The target was methylated-DNA--[protein]-cysteine S-methyltransferase from Syntrophales, or possibly one domain of it.

Target sequence: MKIHSGDEAMYYQLIGAAERKLGVVWCSAGDDFLLERIYLPRGQAQLAAKIRKEFPRVNMTERKIPGDTARKIEKIFNGSKVEFDLSLFNWDNLQKFAVQVLREAYKIPRGKVISYSGLAYKSGSPKAARAVGTVMAKNPFPLIIPCHRVVRSDGSLGGFGGGAAMKQEMLSSEGVFADTSGHIPEKYFWK

Starting nanobody, numbered sequentially along the chain: QVQLVESGGGLVRPGGSLRLSCAASGSVSGINNMGWYRQAPGKQRELVARIIGYGTIEYADSVKGRFTISRDNAKNAVYLQMNSLKPEDTAVYYCNAIREDDEPEEYWGQGTQVTVSS

Computed backbone of the complex, before any changes:
Amino acid sequence: MKIHSGDEAMYYQLIGAAERKLGVVWCSAGDDFLLERIYLPRGQAQLAAKIRKEFPRVNMTERKIPGDTARKIEKIFNGSKVEFDLSLFNWDNLQKFAVQVLREAYKIPRGKVISYSGLAYKSGSPKAARAVGTVMAKNPFPLIIPCHRVVRSDGSLGGFGGGAAMKQEMLSSEGVFADTSGHIPEKYFWK
Amino acid sequence: QVQLVESGGGLVRPGGSLRLSCAASGSVSGINNMGWYRQAPGKQRELVARIIGYGTIEYADSVKGRFTISRDNAKNAVYLQMNSLKPEDTAVYYCNAIREDDEPEEYWGQGTQVTVSS
């Protein structure tokens, strides 16, 4: 990375018209920008407080991300299938393994799920399911990189940064429905 | 391609409650933006409540705290629980659905009458 993260101007934007908003932390360097973190919807005050705690150097005044990136993120949250340019993410603070897992997770289609072991296989490390779980738990770009589509091989939901209720709501809005025992049926599994 | 069927309208006294239902049928893949609008005589149609995407909910200020929108994704249905009804809530209520893509398609129900009167 050409610019030391401690010297970069860092901003945040709250996205959406509703009471619960998405949050995005981003940094600028001249005419360029990178996304540092996406937060799943929360109340505005709670979200701003969480951002300031996790990014103490962030500018206290909200600032819009250049261009149409915020609009694209909002369209994705509202259910649109929008291609997202992953080069906008700041990958530099992530280990190579995590980057590979997150890039493969991006490919999981809407309406499908994959197991942690299946994602490990697609990521070139077929025995690394537990490490994939850690990458999913620490996913800095939820929503865009769809960690909600990663479940246990028996179809149980597993963990999720926004909580189990949100994971289930996101899957059901994509047409993925758990059975009466709370497990995702095999028909929804990708490949 | 998409048909919206509303039910639950009627006549109710002030302070009463009604529950509106709307189910989408047909080519429903990609519909996850549904809501309710209303139109009183001589007025423009206005948003009442909407549920979008992964669960973003919007309410008109005039109904906050009294109306609750919910949905059943498996049935492609949206519901509006209307409590503490006032004469000002009298209107035709329309179900609305949007297929989200780069060129969104918008669908409307035929409407159901809600009348709040003593």

All structures described here were modeled, and every effect on binding is a prediction drawn from them rather than a measurement.

## Variant 1: Y54F/E100K/D101N

Introducing Y54F/E100K/D101N into the binder sharply lowered its predicted affinity. In the starting design, which served as the template, Y54 of CDR2 lay against target F77, L143, M170 and E174 and hydrogen-bonded to R110 and E174. In CDR3, E100 hydrogen-bonded to target S80, while D101 had no steady partner. The variant could not be placed reliably, and the lost hydroxyl could not be separated from the altered charges as a cause.

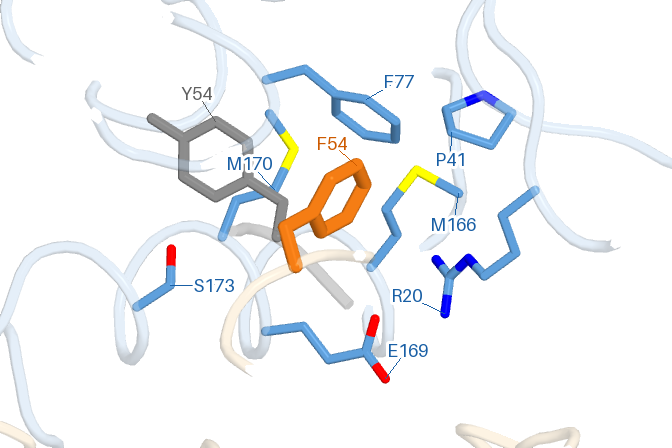
Y54F near target F77, M170 and S173, with the old side chain in gray, the new one in orange and target residues in blue. Throughout, dashed lines are the polar contacts of just the one model drawn; the discussion ignores those that don't recur across predictions.

## Variant 2: G53S

Introducing G53S greatly decreased the computed affinity. G53 of CDR2 had grazed target F77, N78, G79 and S173, and serine left no dependable binding orientation. The site may lack room for a side chain, or the loop may need a backbone shape that favors glycine.

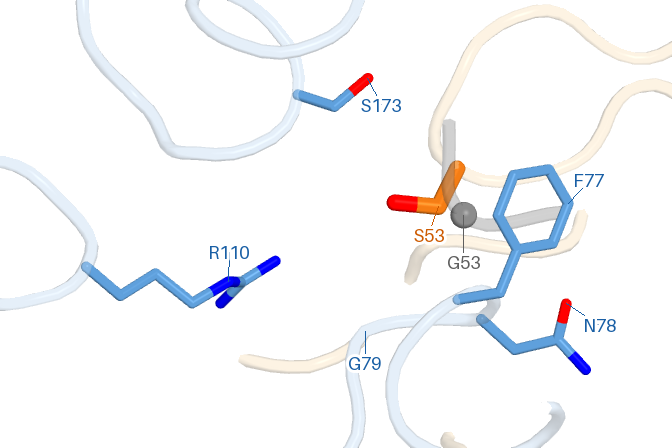
G53S beside target F77, N78, G79 and S173.

## Variant 3: N32L/T56W/E100D

In this binder, N32L/T56W/E100D reduced predicted binding. N32 of CDR1 and T56 of CDR2 had only brushed the target, whereas L32 rested on target G79 and W56 against G16, A17, E74 and F77. Framework N73 also gained a hydrogen bond to target E169, but position 100 lost its bond to S80. The added hydrophobic contact apparently did not offset the combined costs.

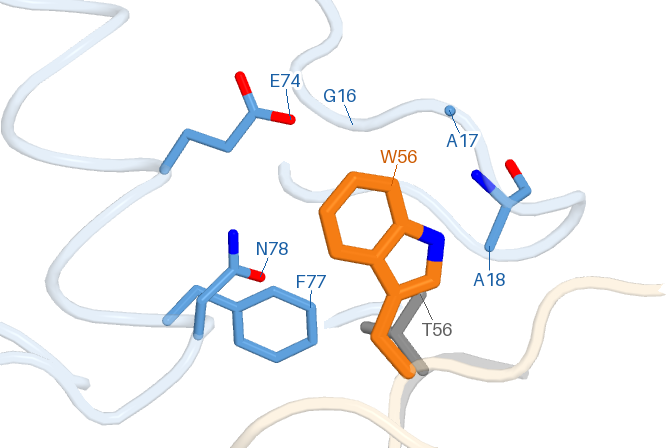
T56W beside target G16, A17, E74 and F77.

## Variant 4: G53D

With G53D included, the binder was expected to fall far short of the template. The glycine's light contacts around target N78 and S173 gave way to no credible complex. As with serine, crowding or backbone strain was plausible, perhaps compounded by burial of a charge.

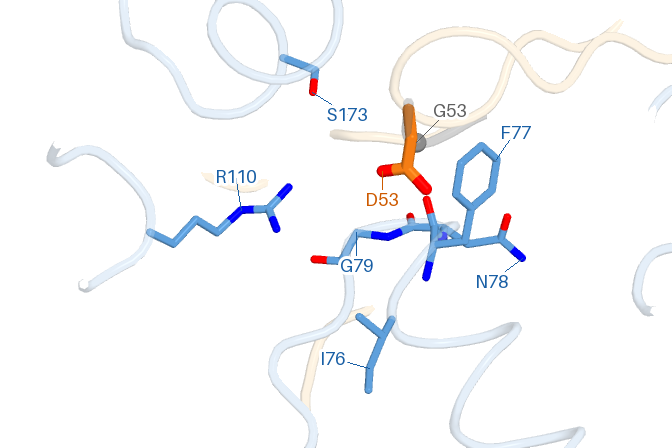
G53D, laid onto the template's pose, near target F77, N78, G79 and S173.

## Variant 5: I52V

The I52V variant probably bound about as well as the template, according to the models. Both side chains at this CDR2 position leaned on target N78, suggesting that isoleucine's extra carbon contributed little. The change was not carried forward.

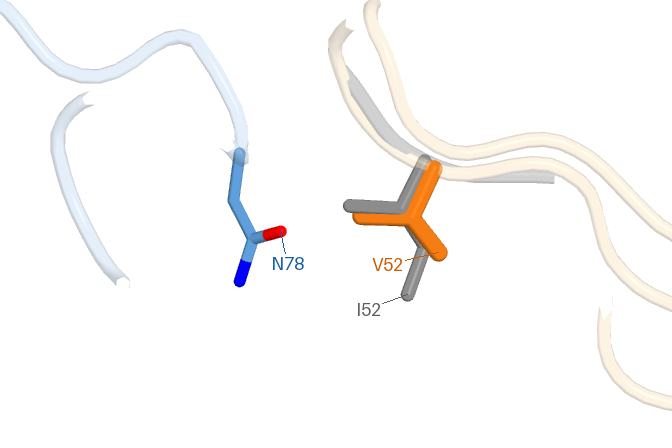
I52V beside target N78.

## Variant 6: N32W/G55F/T56I

N32W/G55F/T56I, when placed in the template, seemed strongly unfavorable to predicted binding. Binder N32 had skirted target N78, G79, R110 and S173, while G55 and T56 both grazed F77. No convincing complex emerged. Two new aromatic rings may have overfilled these margins, although no change was isolated.

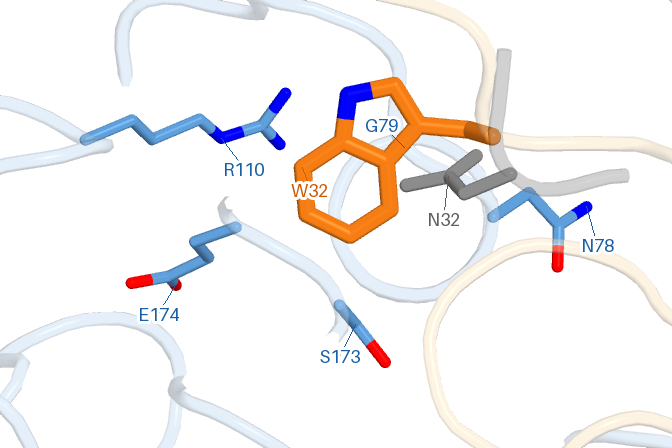
N32W near target N78, G79, R110 and S173.

## Variant 7: N32L/Y54L/T56I

Introducing N32L/Y54L/T56I steeply lowered the modeled affinity, and the binder's position became uncertain. Leucine at binder position 54 could supply neither the ring that had met target F77 and M170 nor a hydroxyl for E174. That loss offered a likely explanation, but the two peripheral changes may also have contributed.

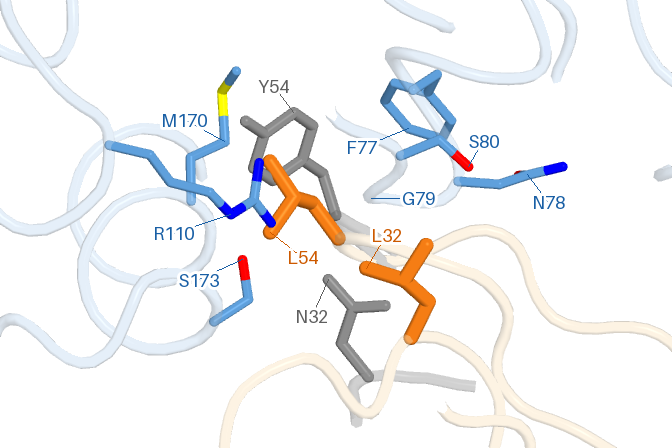
Y54L and N32L, laid onto the template's pose, near target F77, G79, R110 and M170.

## Variant 8: G53H/I57H/E100Y

Introducing G53H/I57H/E100Y greatly decreased the predicted affinity. Binder I57 had only skimmed target A18, and E100 had bonded to S80. The variant found no reliable placement. Histidine at position 53 was a natural suspect, since smaller side chains there had each been damaging alone.

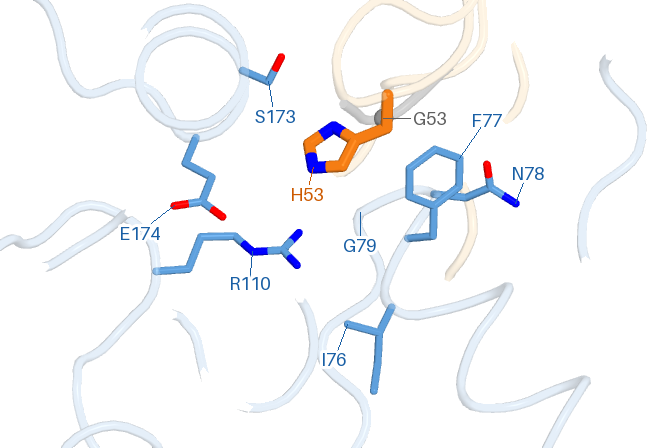
G53H near target F77, N78, G79 and S173.

## Variant 9: S29F/N33Q/E100D

In this binder, S29F/N33Q/E100D boosted predicted binding, and the variant became the template. In CDR1, S29 had lacked a steady partner, but F29 lay against target R110 and G111, where an aromatic face could suit the arginine and the exposed backbone. Position 33 remained without steady contact. D100 formed a salt bridge with target K75 and a backbone hydrogen bond to S80.

Binder N32 now rested on target G79 and hydrogen-bonded to S80 and the N78 backbone, while Y54 lost its bond to R110. Credit could not be assigned to one change, and D100's lack of steady contact in variant 3 suggested that its role depended on context.

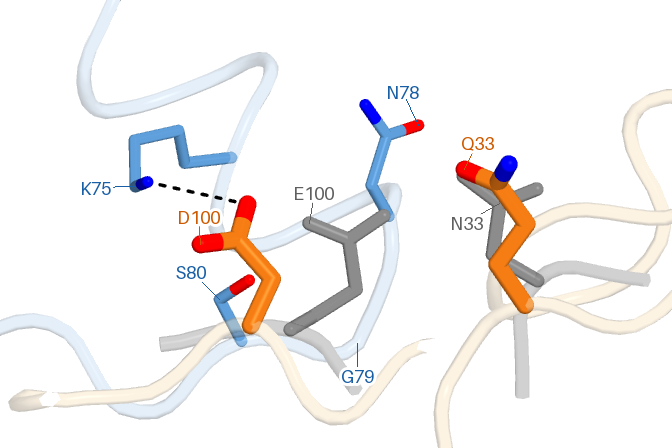
E100D and N33Q with target K75, N78, G79 and S80.

## Variant 10: P104I

With P104I included, the binder was predicted to outbind the template, and the change was carried forward. Neither residue at this CDR3 position touched the target steadily, so contacts did not explain the gain. Removing proline's backbone constraint may have helped the loop settle.

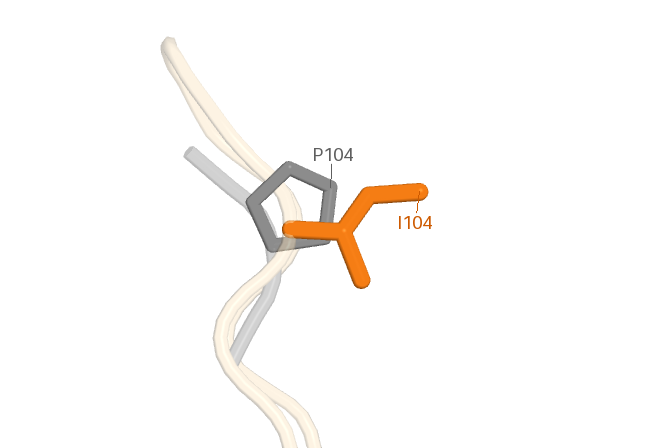
P104I, with no target residue close enough to be drawn.

## Variant 11: Y54Q/T56D/D100L

The Y54Q/T56D/D100L variant probably bound far worse, as modeled, and had no trustworthy orientation. In the current template, Y54 contacted target F77, L143, M170, S173 and E174, hydrogen-bonded to E174 and made a backbone hydrogen bond to R20. Binder T56 was marginal. Removing both the aromatic ring and the charge paired with target K75 plausibly weakened two anchors at once.

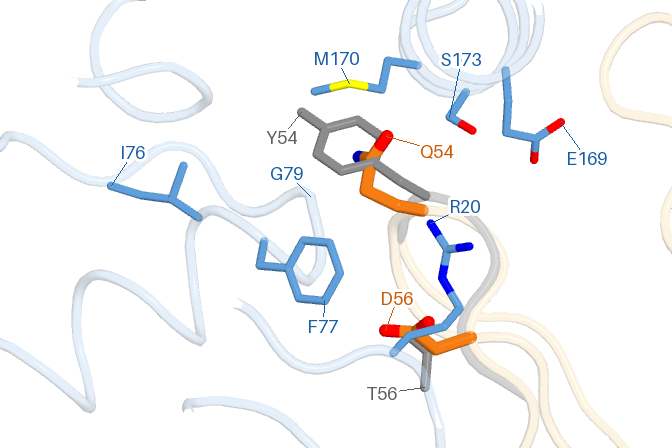
Y54Q and T56D, laid onto the template's pose, near target R20, F77, M170 and S173.

## Variant 12: Y54E/G55A/E58I

Y54E/G55A/E58I appeared highly unfavorable to computed binding. In CDR2, G55 had brushed target R20 and E169, and E58 had brushed A17. No dependable complex was obtained. Glutamate at position 54 would bring a negative charge into a partly hydrophobic site beside target E174, a likely mismatch, though it was not tested alone.

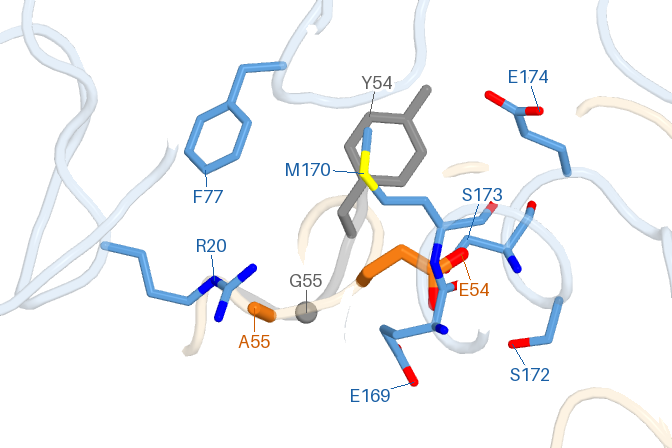
Y54E and G55A, laid onto the template's pose, near target R20, F77, E169 and E174.

## Variant 13: G30N/Y54F/E58R

Introducing G30N/Y54F/E58R sharply lowered the expected affinity and left the binding mode unresolved. G30 of CDR1 had grazed target R110, and E58 lay at the interface's edge. Phenylalanine kept the ring at position 54 but could not hydrogen-bond to target E174. The lost glycine and the reversed charge remained alternative explanations.

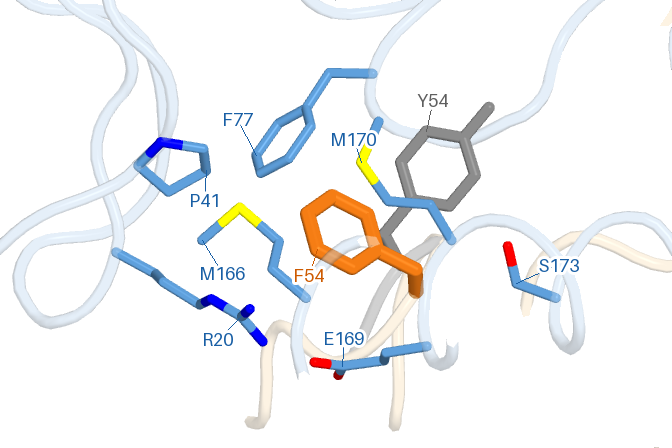
Y54F near target R20, F77, M170 and S173.

## Variant 14: F29Q

Introducing F29Q greatly decreased the predicted affinity. Glutamine did not maintain the ring's contact with target R110 and G111, and a salt bridge that binder D101 made with R110 in the template also disappeared. This single change suggested that F29 both supplied contact surface and held the arginine in place for CDR3.

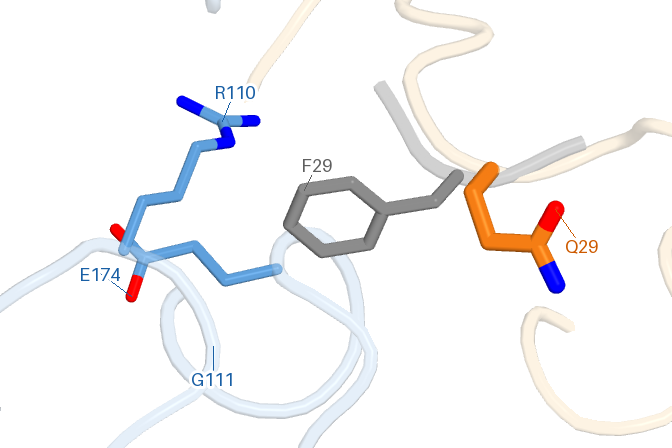
F29Q near target R110, G111 and E174.

## Variant 15: I52V/Y54F/D100E

In this binder, I52V/Y54F/D100E heavily reduced modeled binding. V52 still met target N78. F54 retained target F77, M170 and the backbone bond to R20, but lost L143, S173 and E174, consistent with a role for the hydroxyl in seating the ring. E100 kept the bridge to target K75, engaged S80 and added a backbone bond to K81, yet these contacts did not establish that it was harmless.

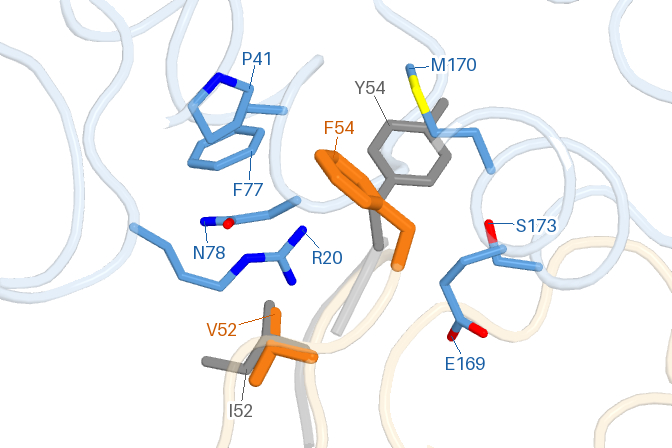
Y54F and I52V near target R20, F77, N78 and M170.

## Variant 16: Y54D

With Y54D included, the binder was expected to underperform the template severely. No credible complex remained. This isolated change supported the importance of the tyrosine, since a short, charged aspartate would poorly cover target F77, L143 and M170 and might repel E174.

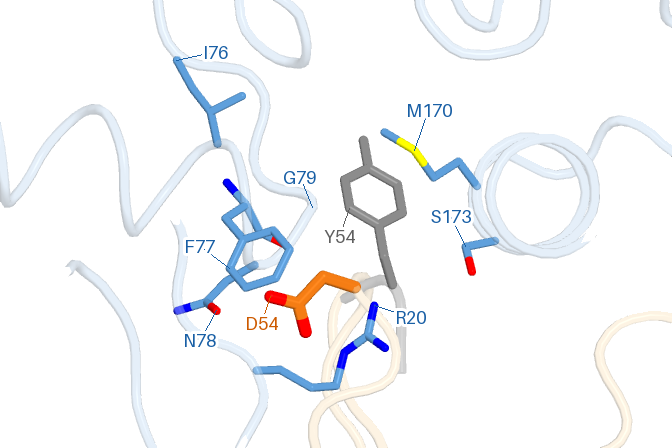
Y54D, laid onto the template's pose, near target R20, F77, M170 and S173.

## Variant 17: D100E

The D100E variant probably bound much worse, according to the prediction. Its bonds to target K75 and S80 persisted, and binder Y54 regained a hydrogen bond to R110, but D101 lost its salt bridge with that arginine. The longer side chain may have shifted CDR3 at its neighbor's expense. This change alone could therefore have accounted for the decline in variant 15.

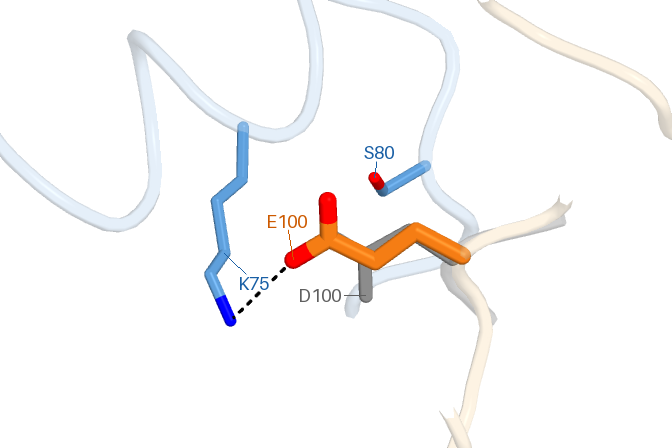
D100E beside target K75 and S80.

## Variant 18: N32T/I52A/D101T

N32T/I52A/D101T seemed very unfavorable to predicted binding, and the variant could not be placed with confidence. Binder N32 had engaged target N78, G79 and S80, I52 had leaned on N78, and D101 had bonded to R110 and the K81 backbone. Shortening the first two side chains and neutralizing the third may have weakened all of these contacts, but their separate costs were unknown.

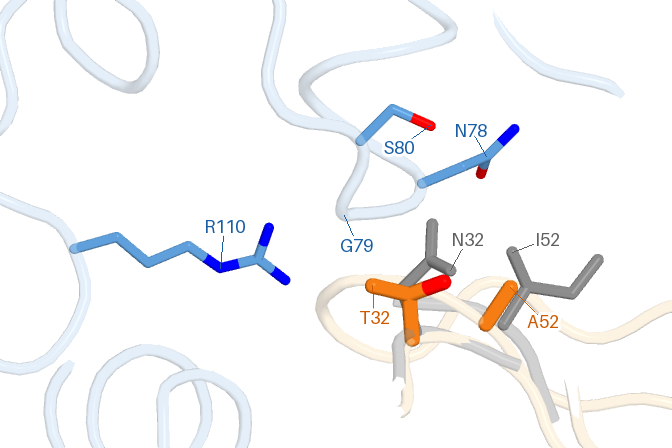
N32T and I52A near target N78, G79, S80 and R110.

## The preferred design and the target's requirements

The best design was variant 10, carrying S29F/N33Q/E100D/P104I. It was predicted to bind far better than the starting nanobody, with moderate confidence in the modeled interface.

Final sequence: QVQLVESGGGLVRPGGSLRLSCAASGSVFGINQMGWYRQAPGKQRELVARIIGYGTIEYADSVKGRFTISRDNAKNAVYLQMNSLKPEDTAVYYCNAIRDDDEIEEYWGQGTQVTVSS

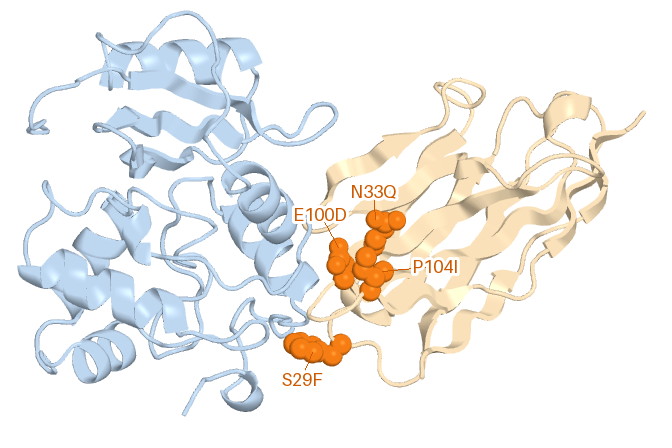
The final complex, with the target in pale blue, the binder in pale orange and side chains that differ from the start as orange spheres.

The predictions favored a CDR2 centered on Y54, with its ring against target F77, L143 and M170 and its hydroxyl bonded to E174. Beside it, they favored G53, whose backbone bonded to target N78 and S173, and a branched hydrophobic residue at position 52, where valine matched isoleucine in the starting design.

Around this core, the models favored aromatic F29 against target R110 and G111, the short acid D100 at K75, and isoleucine over proline at position 104. The best design also used N32 as a polar partner for target N78 and S80, and acidic D101 for R110, though neither was varied alone. Framework R71, N73 and A74, never varied, contacted target E169, S172, S173 and F177.

The predictions argued against adding a side chain at binder position 53, replacing Y54, exchanging F29 for glutamine or lengthening D100. Added hydrophobic bulk at positions 32, 55 and 56 was also disfavored, although only ever in combination with other changes.